# Designing a nanobody against ribosomal protein mL53

How can a binder cover a greasy patch that is interrupted by positive charges? This site on mL53, a large ribosomal subunit protein from Saccharomycetales, mixes hydrophobic side chains with arginines and lysine along a helix, beside strands with backbone available for hydrogen bonding. All structures and outcomes here are a model's predictions, plausible but untested by experiment.

The target sequence is MITKYFAKVSVSFNPLVAAAKPARVFLSNIPPKSRNASIALTQKILAPSSTEPSVISVTFKDGNVISLDPTQNSTVEVAEAFDRYSRVLKLKDDISEE

The starting nanobody is EVQLVESGGGTVQPGGSLRLSCEVSGTISPNDLHGWDRQAPGKQRELVATIISKNIMSYADSVKGRFAISRDKDKNTVYLEMNNLKPEDTAVYYCDVVQFADDPYDDRRSWGQGTQVTVSS

Residues are numbered sequentially along each chain, without an antibody numbering scheme. Each step alters the best design so far and is compared with it.

1. Are aspartate in place of the binder's Leu33, tryptophan in place of Ser58 and valine in place of Ala101 beneficial, detrimental or neutral? Very detrimental, the model predicts, and no reliable pose emerges. Leu33 lies against target Arg84 and Val88, while Ser58 hydrogen-bonds to target Val65's backbone, where tryptophan may not fit.

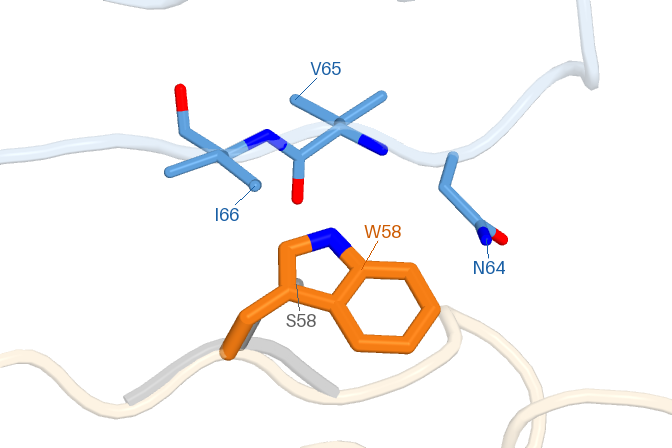
Tryptophan in place of Ser58, overlaid on the earlier pose near target Asn64, Val65 and Ile66, with the old side chain gray, the new orange and the target blue. Throughout, dashed lines are the polar contacts of just the one model drawn; the text goes by what most predictions agree on, which may be fewer bonds.

2. How do glutamine in place of binder Ile52 and tryptophan in place of Asp107 change engagement? Predicted engagement weakens greatly, with no settled pose. Ile52 contacts target Ile66 and Ala81, and Asp107 forms a salt bridge with target Arg87 that tryptophan cannot make.

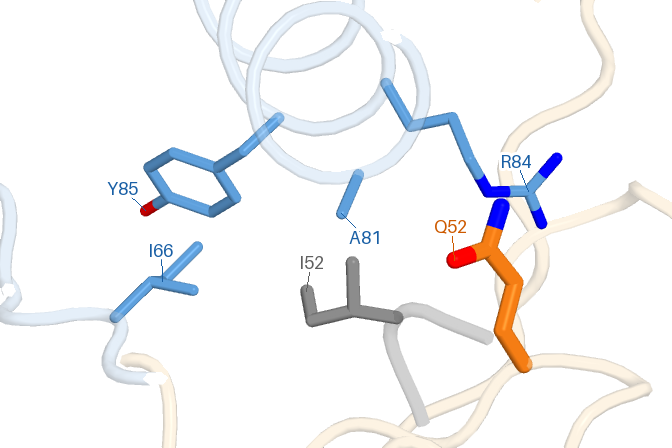
Glutamine in place of Ile52, overlaid on the earlier pose near target Ile66, Ala81 and Arg84.

3. Which way does binding move with methionine in place of binder Leu33 and serine in place of Phe100? Sharply downward in the model, which cannot place the variant confidently. Phe100 rests on target Arg84 and Arg87, and serine is probably too short to cover them.

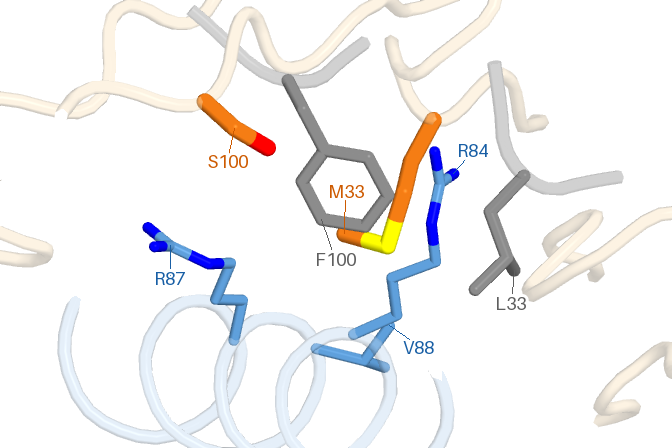
Methionine in place of Leu33 and serine in place of Phe100, with target Arg84, Arg87 and Val88.

4. With valine in place of binder Ile56 and tyrosine in place of Phe100, does binding strengthen? No, it is predicted to weaken, and the pose becomes uncertain. Valine shortens the side chain touching target Leu68, and tyrosine adds a hydroxyl near the target's arginines. Either could matter.

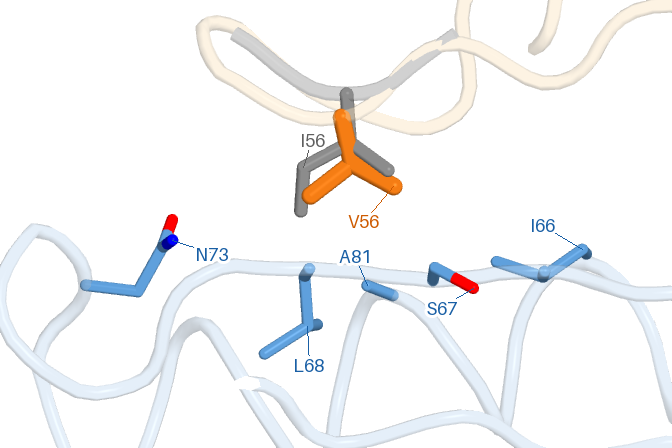
Valine in place of Ile56, with target Ile66, Leu68 and Ala81.

5. Do valine in place of binder Phe100 and tryptophan in place of Asp107 hurt the grip? Yes, severely, by prediction, leaving no dependable pose. Both positions contact target Arg87, which stands to lose a covering ring and a countercharge together.

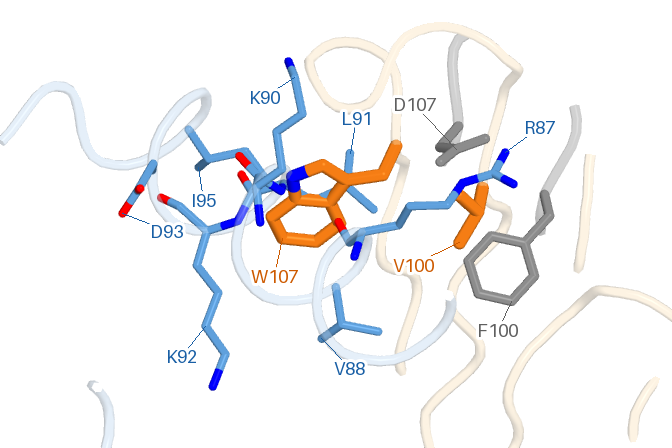
Tryptophan in place of Asp107 and valine in place of Phe100, overlaid on the earlier pose near target Arg87 and Leu91.

6. Does the binder hold less or more avidly with asparagine in place of Phe100 and histidine in place of Arg109? Far less avidly, as modelled, and its placement is unclear. Histidine should ease Arg109's repulsion from target Lys92, but any relief fails to carry the pair.

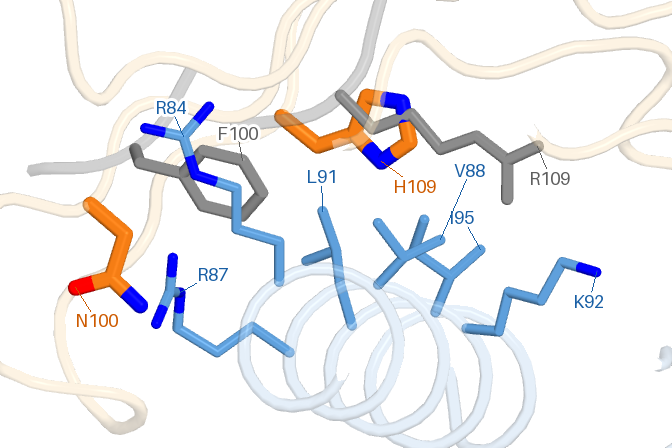
Asparagine in place of Phe100 and histidine in place of Arg109, with target Arg84, Arg87 and Lys92.

7. Are leucine in place of binder Ile52 and isoleucine in place of Val98 helpful, harmful or neutral? The prediction is very harmful, with no convincing pose. Val98 sits against target Val88 and Leu91. Both substitutions remain hydrophobic, so shape may be the difficulty.

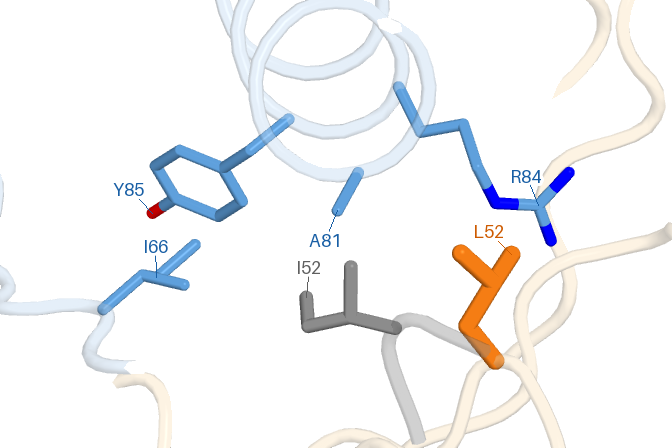
Leucine in place of Ile52, overlaid on the earlier pose near target Ile66, Ala81 and Tyr85.

8. What do tryptophan in place of binder Leu33 and leucine in place of Val98 do to engagement? They greatly weaken computed engagement and leave the pose unresolved. Both original residues touch target Val88, and enlarging them together may crowd the helix.

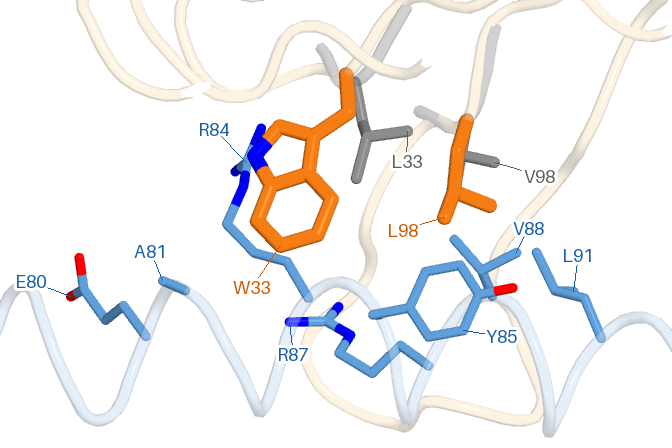
Tryptophan in place of Leu33 and leucine in place of Val98, overlaid on the earlier pose near target Arg84, Val88 and Leu91.

9. Where does binding go with aspartate in place of binder Ser58 and lysine in place of Arg109? Steeply down, the model suggests, without a trustworthy pose. Aspartate puts a charge against the strand at target Val65, while lysine preserves the like-charge pairing with target Lys92.

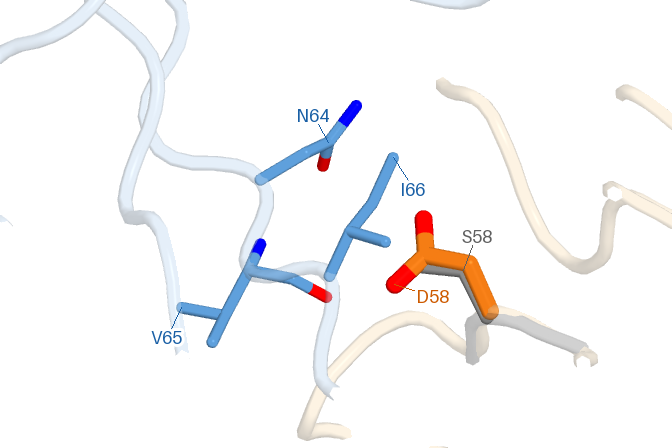
Aspartate in place of Ser58, overlaid on the earlier pose near target Asn64, Val65 and Ile66.

10. Does binding strengthen with arginine in place of binder Lys54, glycine in place of Ser58 and arginine in place of Tyr105? Yes, predicted binding improves, and all three carry forward. Positions 54 and 105 make no steady contact before or after. Glycine gives up serine's hydrogen bond and only grazes the target strand, perhaps letting its neighbours settle. Binder Thr50 now hydrogen-bonds to target Asn64 and takes over from binder Leu47 against target Tyr85.

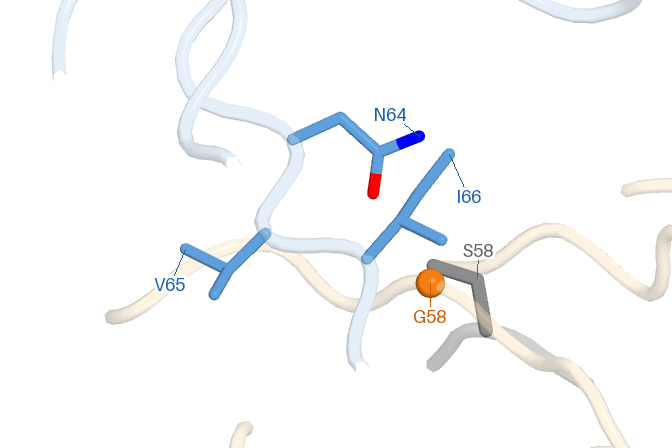
Glycine in place of Ser58, with target Asn64, Val65 and Ile66.

11. Do valine in place of binder Asn55 and arginine in place of Gly58 loosen the grip? Yes, greatly, in the prediction, and no clear pose survives. Asn55 has no steady contact, but Gly58 skims target Asn64 to Ile66, where arginine probably lacks room.

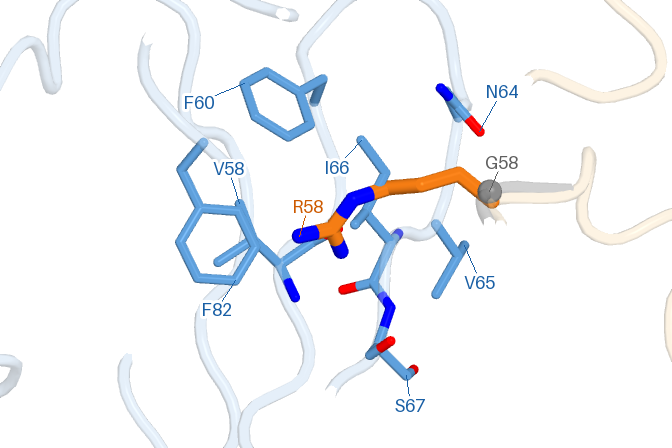
Arginine in place of Gly58, overlaid on the earlier pose near target Asn64, Val65 and Ile66.

12. Is binding less or more avid with valine in place of binder Ala101 and arginine in place of Asp107? It is expected to be much less avid, with no reliable placement. Ala101's backbone hydrogen-bonds to target Arg87, and reversing the charge at 107 likely turns attraction to that arginine into repulsion.

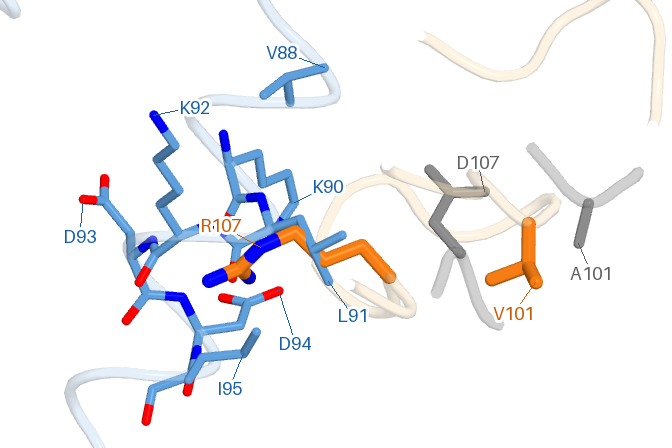
Arginine in place of Asp107 and valine in place of Ala101, overlaid on the earlier pose near target Lys90, Leu91 and Lys92.

13. Are tryptophan in place of binder Phe100 and valine in place of Ala101 beneficial, detrimental or neutral? Strongly detrimental, as computed, and the pose is in doubt. Phe100 now touches target Arg84, Arg87 and Val88, and extra bulk may disturb this loop's fit.

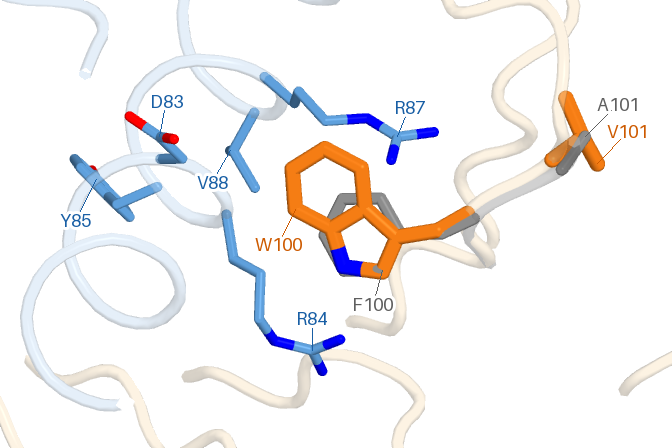
Tryptophan in place of Phe100 and valine in place of Ala101, overlaid on the earlier pose near target Arg84, Arg87 and Val88.

14. How does engagement respond to glutamate in place of binder Asp32 and tryptophan in place of both Ile56 and Phe100? Modelled engagement falls heavily, with no firm pose. Asp32 only brushes target Arg84, whereas Ile56 nestles against target Leu68 and Ala81. The large rings may be hard to accommodate.

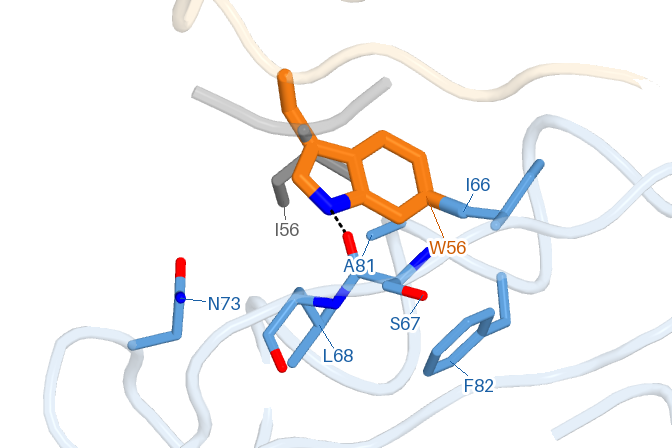
Tryptophan in place of Ile56, with target Ile66, Leu68 and Ala81.

15. Which way does binding move with aspartate in place of binder Ile52 and isoleucine in place of Arg109? Upward, the model predicts, and both are kept. Position 52 trades hydrophobic contact with target Ile66 and Ala81 for a salt bridge with target Arg84. Position 109 sheds its charge beside target Lys92 and rests on target Leu91. Binder Arg54 also gains a salt bridge with target Glu77, though binder Leu33 leaves target Arg84 and Val88. Better charge matching plausibly explains the gain.

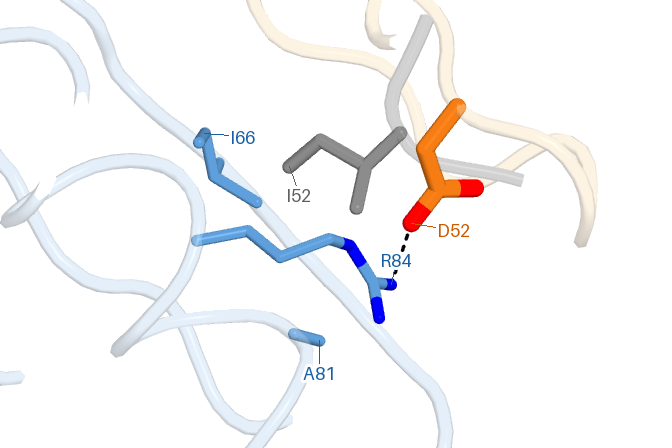
Aspartate in place of Ile52, with target Ile66, Ala81 and Arg84.

16. With isoleucine in place of binder Asp52, alanine in place of Gly58 and arginine in place of Ile109, does binding strengthen? No, predicted binding weakens greatly. The salt bridge with target Arg84 disappears, and Arg109 scarcely reaches target Leu91. Alanine contacts target Ile66 and Tyr85, but binder Thr50 loses its hydrogen bond to target Asn64. The added hydrophobic contact apparently cannot compensate.

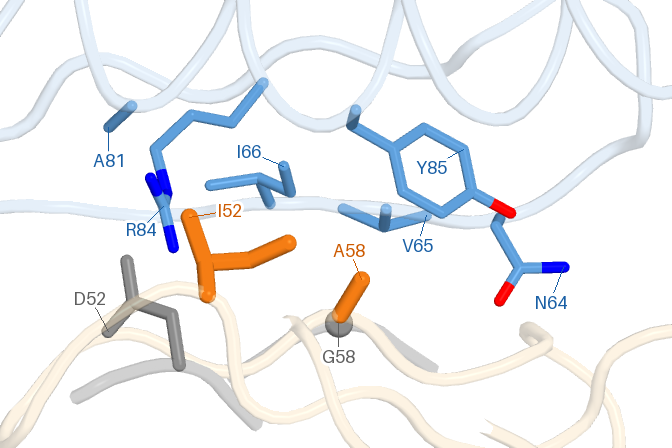
Isoleucine in place of Asp52 and alanine in place of Gly58, with target Ile66, Arg84 and Tyr85.

17. Do tyrosine in place of binder Arg54, asparagine in place of Phe100 and threonine in place of Arg108 hurt the grip? Yes, the computed loss is large. Position 54 loses its hydrogen bond to target Asn73 and salt bridge with target Glu77. Asparagine keeps contact with target Arg87 but misses Arg84 and Val88. Position 108 grazes target Leu91 either way.

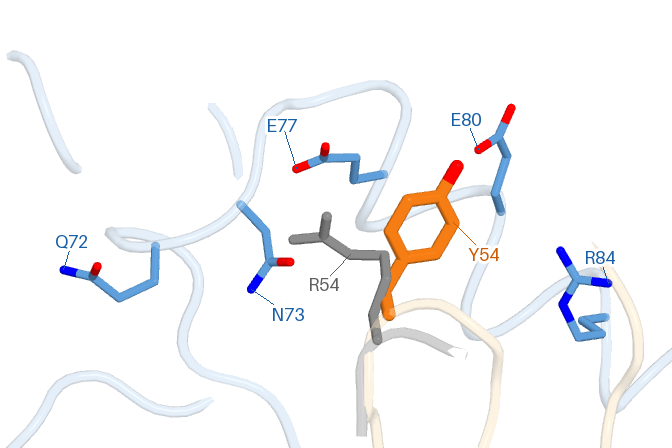
Tyrosine in place of Arg54, with target Asn73, Glu77 and Arg84.

18. Does the binder hold less or more avidly with tyrosine in place of His34 and glutamine in place of Phe100? More avidly, by prediction, and both carry forward. Neither residue at 34 makes steady contact. Glutamine gives up target Val88 but stays on Arg87 and hydrogen-bonds to Arg84's backbone, perhaps a reach too long for asparagine. Binder Arg54 shifts from target Asn73 and Glu77 onto Arg84. Tyrosine could contribute indirectly, so the credit cannot be divided.

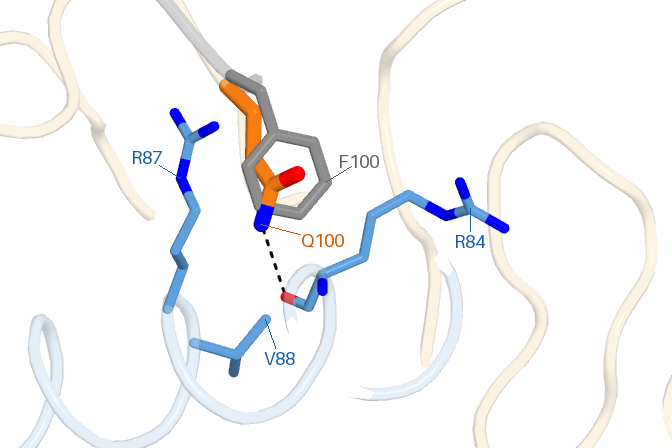
Glutamine in place of Phe100, with target Arg84, Arg87 and Val88.

19. Are tyrosine in place of both binder Ser53 and Arg54 and tryptophan in place of Gln100 helpful, harmful or neutral? Harmful, the model predicts. Position 53 loses a faint contact with target Arg84, while 54 keeps its own. Tryptophan covers target Arg87, Val88 and Leu91, but the hydrogen bonds from binder Gln100 and Ala101 vanish, which may outweigh that coverage.

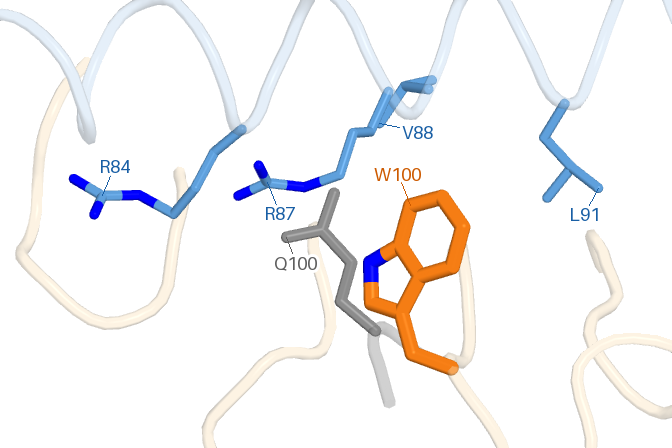
Tryptophan in place of Gln100, with target Arg84, Arg87, Val88 and Leu91.

The best design overall comes from step 18 and carries Tyr34, Asp52, Arg54, Gly58, Gln100, Arg105 and Ile109. It is predicted to bind far better than the start, with a confidently modelled interface.

Its sequence is EVQLVESGGGTVQPGGSLRLSCEVSGTISPNDLYGWDRQAPGKQRELVATIDSRNIMGYADSVKGRFAISRDKDKNTVYLEMNNLKPEDTAVYYCDVVQQADDPRDDRISWGQGTQVTVSS

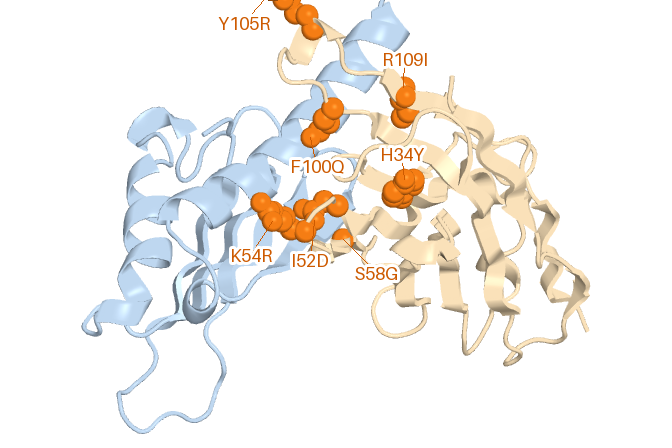
The final complex, with the target pale blue, the binder pale orange and side chains that differ from the start as orange spheres.

What, then, does this target want? Since substitutions always come in groups, each preference is an inference. The predictions favor acidic partners for the target's arginines, with binder Asp52 facing Arg84 and binder Asp107 facing Arg87. They favor glutamine at binder position 100 and alanine at 101, hydrogen-bonding to those same target residues. Modest hydrophobic side chains suit the rest of the helix, with binder Leu33 on target Arg84, binder Val98 on target Val88 and binder Ile109 on target Leu91. Along the strand, they favor glycine at binder position 58, with binder Thr50 hydrogen-bonding to target Asn64 and binder Tyr59's backbone pairing with target Val65. They discourage bulk at binder position 58, losing the acid at 107, positive charge near target Lys92, and tryptophan at any interface position tried.